The target was a bacterial protein annotated as an iron dependent repressor metal binding and dimerisation domain-containing protein.

Target sequence: MSNEVWKEFAAHEVTHSVAHYLTTIQELRQVKGYAILKDVADGLQVTKGSVSVQIKNLKERGLVTEIDRHHLCLTEDGEKVAMQVVYNREVVTTFFHKVLGLDPESAEIDACKIEHLLSHEASEKLLGLVQLLSQDEPVVASFLKKFNSFKVTCPEHENCDVCEDVCLEGQ

Starting minibinder sequence: MKLTKKEVEELFDKAIEKYKKAKIKSPSIQKMILSNLIYFKVLIVAFMKDEEVDEFDLRRVGRLFNYLKFYIKEKKQ

All structures and outcomes described here are computational predictions of the binding interface, not measurements.

## Candidate 1: F47L and F56D

F47L and F56D replaced two binder rings. Phe47 lay against target Thr94, Lys98, Val130 and Ser134, and Phe56 against target Thr93, His97, Lys98, Pro104 and Glu108. The pair was predicted to be deleterious. On the target, the leucine reached only Lys98 and the aspartate only Pro104, suggesting that both covered too little surface.

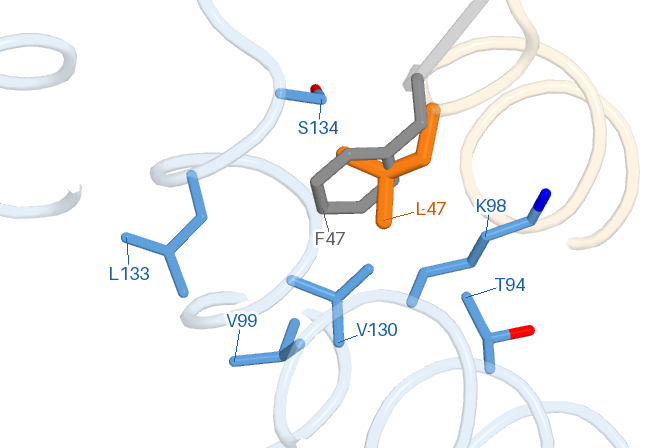
F47L near target Thr94, Lys98, Val130 and Ser134, with the old side chain gray, the new one orange and target residues blue. Here and below, any dashes link polar atoms that lie close in one sampled model; some don't hold up in repeat predictions, and the text doesn't count them.

## Candidate 2: F47Y and I72L

F47Y added a hydroxyl to the ring beside target Val130 and Ser134, while I72L altered a residue with no steady target contact. Predicted to be beneficial, these changes defined the new parent. Binder Tyr47 kept the ring's contacts and hydrogen-bonded to the backbone of target Val130 and Ser134. Binder Leu72 remained out of contact, so the hydroxyl was the likelier contributor, though it was not tested alone.

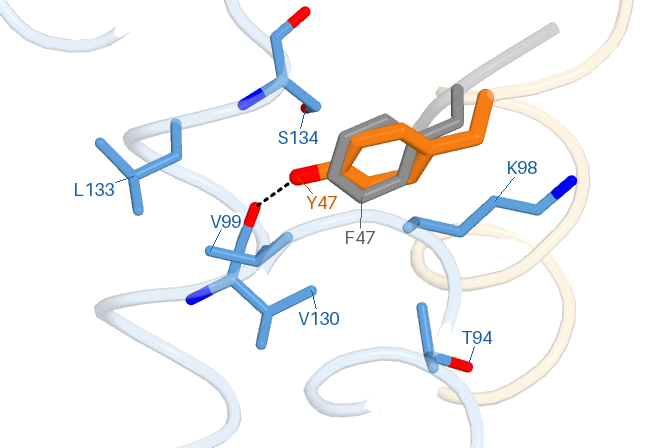
F47Y beside target Thr94, Lys98, Val130 and Ser134.

## Candidate 3: I29W, D54W and R60Y

I29W, D54W and R60Y introduced large aromatics. Binder Ile29 had touched target Glu76, Lys80 and Met83; Asp54 had grazed target Lys98; and Arg60 had formed a salt bridge with target Glu90 and hydrogen bonds to its backbone and to target Thr94. The predicted effect was strongly deleterious. The binder could not be placed reliably, leaving crowding and the loss of arginine's polar network as conjectures.

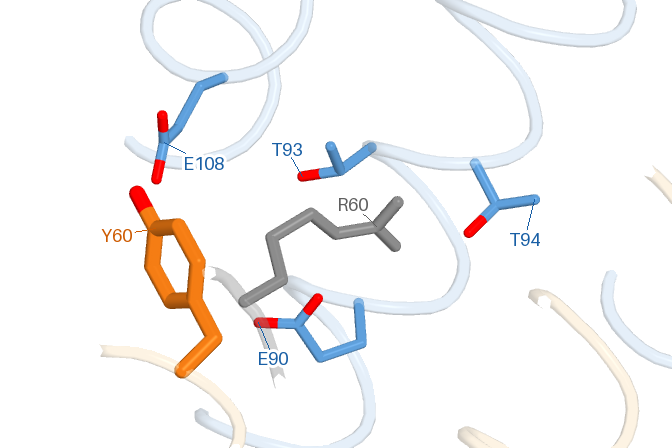
R60Y laid onto the parent's pose, near target Glu90, Thr93, Thr94 and Glu108.

## Candidate 4: D54S and R63E

D54S removed the acid that grazed target Lys98, and R63E reversed a charge that paired with target Glu90 and Glu108 while lying near target Arg89. This combination was predicted to be strongly deleterious. Binder Ser54 made no lasting contact, and binder Glu63 sat close to target Glu108. Exchanging salt bridges for repulsion probably accounted for much of the loss.

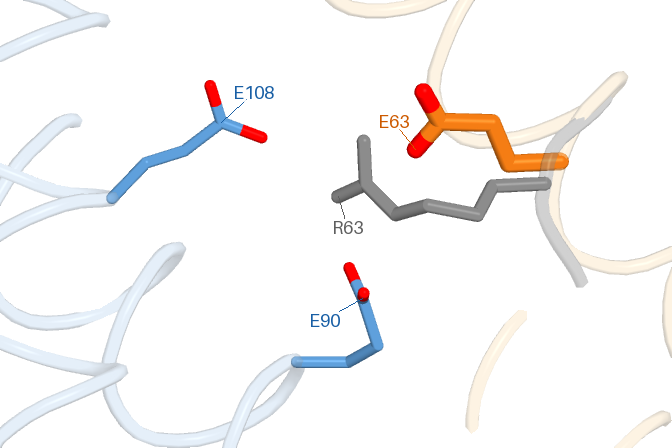
R63E beside target Glu90 and Glu108.

## Candidate 5: M32A and F56L

M32A shortened a side chain resting on target Lys80 and Met83, while F56L replaced the ring against target Thr93, His97, Pro104 and Glu108. A strongly deleterious effect was predicted. Binder Ala32 no longer reached target Lys80, Leu56 missed target Thr93, and binder Tyr71 lost its hydrogen bond to target Glu79. Thinner packing at two separate patches was a plausible cause.

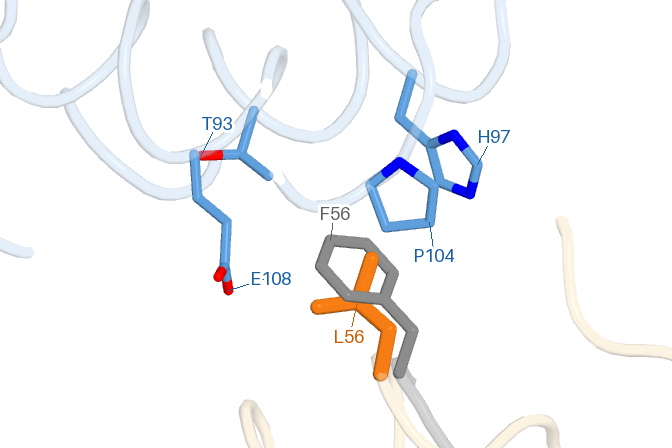
F56L among target Thr93, His97, Pro104 and Glu108.

## Candidate 6: K31Q, M32T and F70A

Before K31Q, M32T and F70A, binder Lys31 had no steady partner, Met32 met target Lys80 and Met83, and Phe70 covered target Gln26, Arg29 and Gln30. Together the changes were predicted to be strongly deleterious. The threonine retained only target Met83 and the alanine only target Gln30, so both may have been too short to fill their sites.

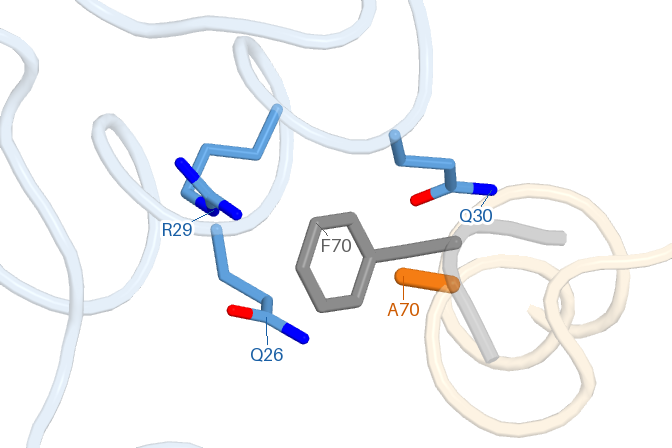
F70A beside target Gln26, Arg29 and Gln30.

## Candidate 7: I29R and F70L

I29R put a charge where isoleucine had met target Glu76, Lys80 and Met83, and F70L replaced the ring over target Gln26, Arg29 and Gln30. The result was predicted to be deleterious. Binder Arg29 formed a salt bridge with target Glu79 but gave up the original packing, while binder Leu70 only brushed target Gln30. The new ion pair apparently could not offset these losses.

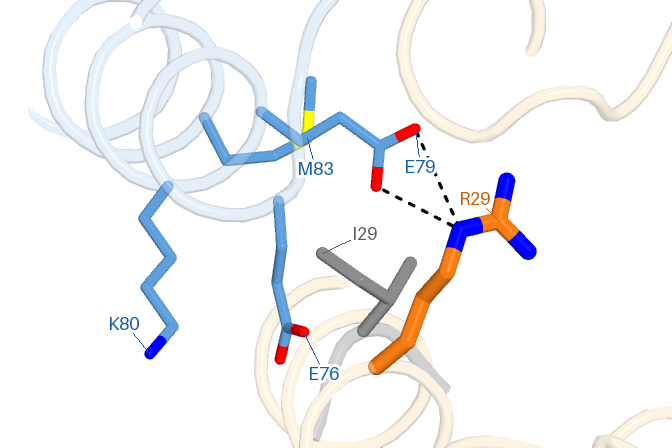
I29R among target Glu76, Glu79, Lys80 and Met83.

## Candidate 8: L43G and Y47E

L43G removed a side chain nestled among target Glu90, Val91, Thr94, Leu127 and Val130. Y47E substituted an acid for the ring against target Thr94, Lys98, Val130 and Ser134. The changes were predicted to be strongly deleterious, and no dependable binding arrangement emerged. They probably stripped away a central hydrophobic patch, and glycine may also have weakened the helix.

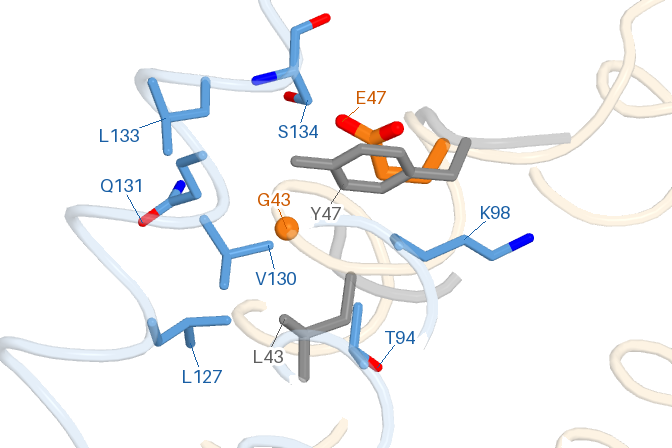
Y47E and L43G near target Thr94, Lys98, Leu127, Val130 and Ser134.

## Candidate 9: F40L, L68F and F70I

F40L, L68F and F70I redistributed hydrophobic bulk. Binder Phe40 had touched target Glu90, Leu68 had no consistent contact, and Phe70 had covered target Gln26, Arg29 and Gln30. The set was predicted to be beneficial and was carried forward. Binder Leu40 added target Tyr87, Phe68 reached target Met83, and Ile70 kept target Gln26 and Gln30. Binder Asn36 also settled against target Tyr87. Fuller packing along this target helix may have helped, although no change was isolated.

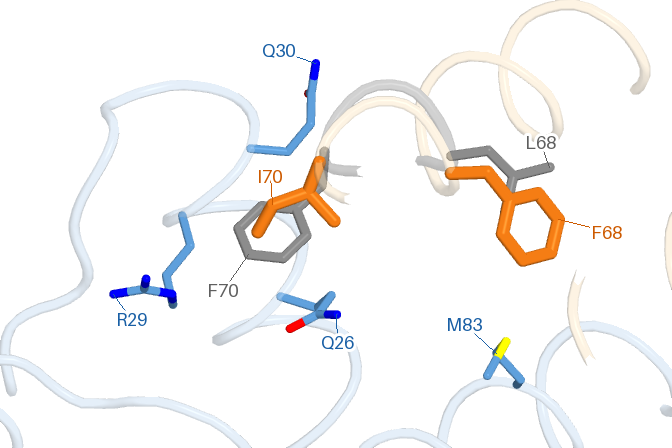
F70I and L68F with target Gln26, Arg29, Gln30 and Met83.

## Candidate 10: N36F and K69A

N36F enlarged the residue against target Tyr87, and K69A trimmed a lysine in marginal contact with target Gln30. The prediction was strongly deleterious. Without a trustworthy model of the complex, contacts could not explain it, though a phenyl ring may have been too bulky for the asparagine's place.

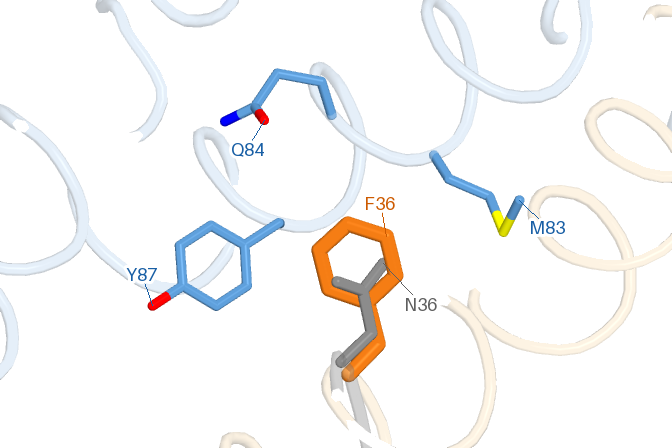
N36F laid onto the parent's pose, near target Met83, Gln84 and Tyr87.

## Candidate 11: Y47F, D57V and F68L

Y47F removed the hydroxyl directed at the backbone of target Val130 and Ser134, D57V replaced an acid paired with target Lys98, and F68L withdrew the ring on target Met83. These changes were predicted to be deleterious. The backbone hydrogen bonds and salt bridge disappeared, and binder Leu68 fell out of steady contact. This was consistent with a role for the earlier additions, but any of the losses could have mattered.

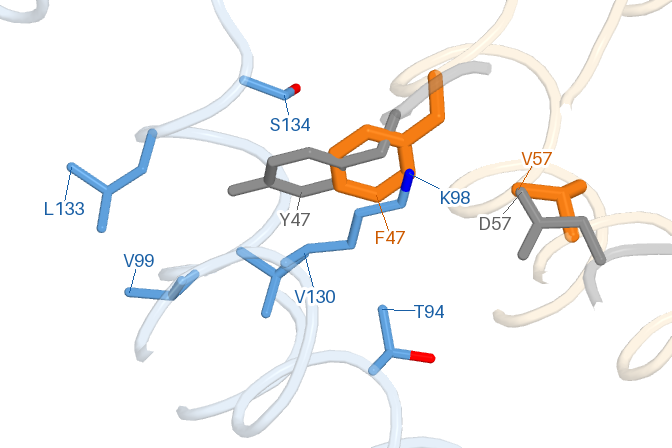
Y47F and D57V near target Thr94, Lys98, Val130 and Ser134.

## Candidate 12: I29V and L40H

I29V shortened the residue against target Glu76, Lys80 and Met83, while L40H placed a polar ring where leucine had met target Tyr87 and Glu90. A deleterious effect was predicted. Binder Val29 lost target Lys80, whereas His40 kept the leucine's neighbors. Shorter reach, the cost of burying a polar group, or both may have been responsible.

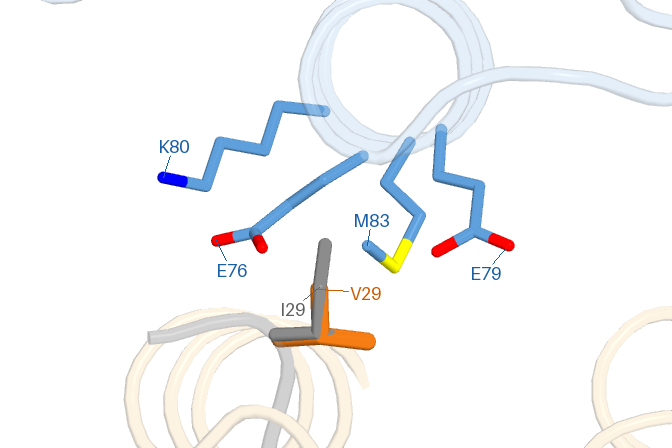
I29V among target Glu76, Glu79, Lys80 and Met83.

## Candidate 13: S35K and Y39A

S35K lengthened a residue that had no steady target partner, and Y39A removed a ring lying on target Tyr87 and Leu127. The pair was predicted to be beneficial, and this candidate became the parent. Binder Lys35 formed a salt bridge with target Glu124. Binder Ala39 still touched target Tyr87, whose backbone gained a hydrogen bond with binder Asn36. These polar contacts may have outweighed the lost packing, or removing the ring may have let the helix settle better.

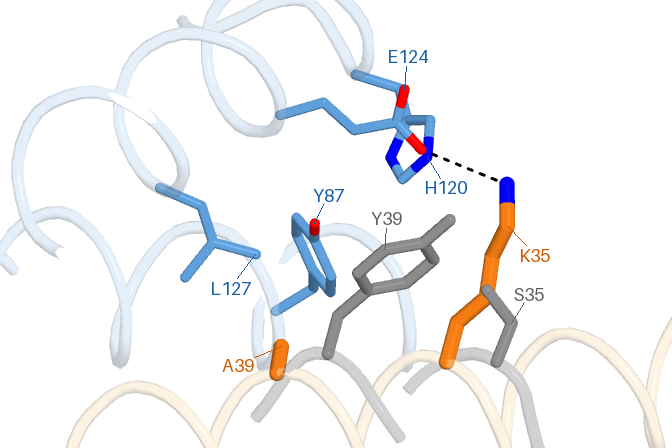
Y39A and S35K near target Tyr87, His120, Glu124 and Leu127.

## Candidate 14: S26Y and F56L

S26Y replaced a loop serine hydrogen-bonded to target Glu76, and F56L exchanged the ring against target Thr93, His97, Pro104 and Glu108. The combination was predicted to be deleterious. Binder Tyr26 leaned on target Glu76 without the hydrogen bond, and binder Ser28 lost its bond to target Lys80. Binder Leu56 again missed target Thr93. Both sites plausibly contributed.

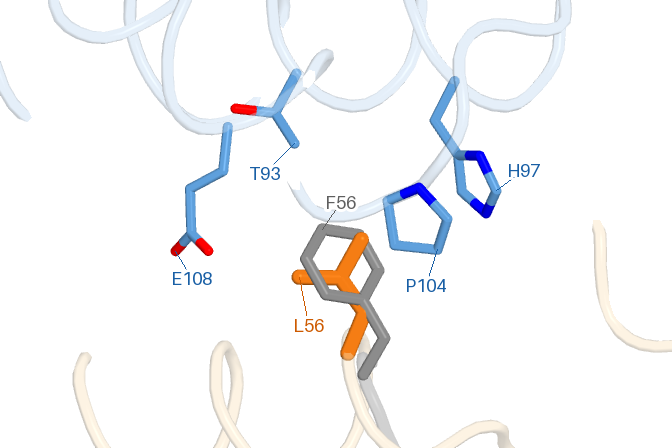
F56L beside target Thr93, His97, Pro104 and Glu108.

## Candidate 15: Y67Q and I70M

Y67Q replaced a ring spanning target Thr23, Gln26, Glu27 and Val86, while I70M altered a residue against target Arg29 and Gln30. The outcome was predicted to be strongly deleterious. Binder Gln67 hydrogen-bonded to target Gln26 but lost target Thr23 and Glu27, and binder Met70 made only glancing contacts. The added bond seemed a poor substitute for broad packing.

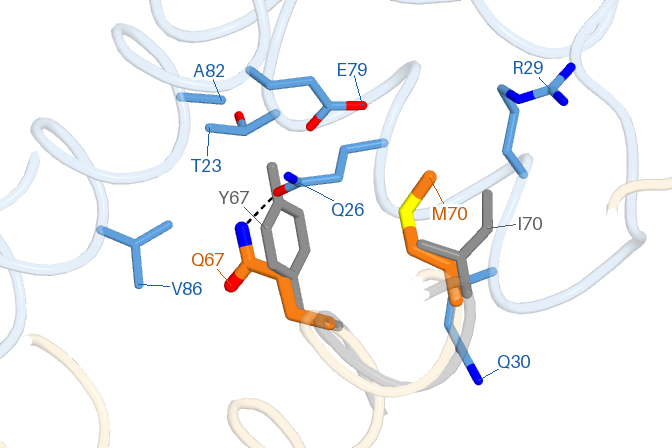
Y67Q and I70M near target Thr23, Gln26, Arg29, Gln30 and Val86.

## The final design and what the predictions favored

Candidate 13 was the best design, predicted to be far better than the start. It carried S35K, Y39A, F40L, F47Y, L68F, F70I and I72L.

Final sequence: MKLTKKEVEELFDKAIEKYKKAKIKSPSIQKMILKNLIALKVLIVAYMKDEEVDEFDLRRVGRLFNYFKIYLKEKKQ

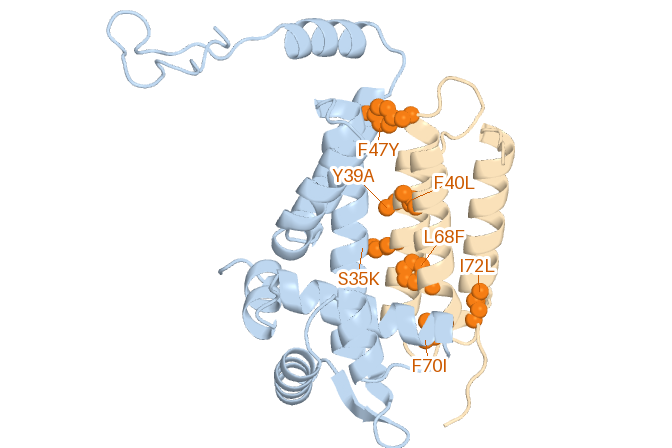
The final complex, with the target pale blue, the binder pale orange and side chains that differ from the start as orange spheres.

Because changes always came in groups, preferences at single positions remained inferences. On the binder's second helix, the predictions favored substantial hydrophobic side chains: Ile29 and Met32 over target Lys80 and Met83, and Leu43 among target Val91, Leu127 and Val130. Binder Tyr47 combined packing with a hydrogen bond to the target backbone. On the third helix, they favored aromatics at 56, 67 and 68, facing target His97, Gln26 and Met83 respectively. Rings were dispensable at binder positions 39, 40 and 70, where alanine, leucine and isoleucine served.

The favored binder charges complemented the target's: Lys35 with target Glu124, Asp54 and Asp57 with target Lys98, Arg60 with target Glu90, and Arg63 with target Glu108. Small hydrogen-bonding residues suited binder positions 26 and 36. The predictions argued against putting bulky rings at those two positions, placing an acid near target Glu108, shrinking the main hydrophobic anchors, or trading their broad packing for an isolated polar contact.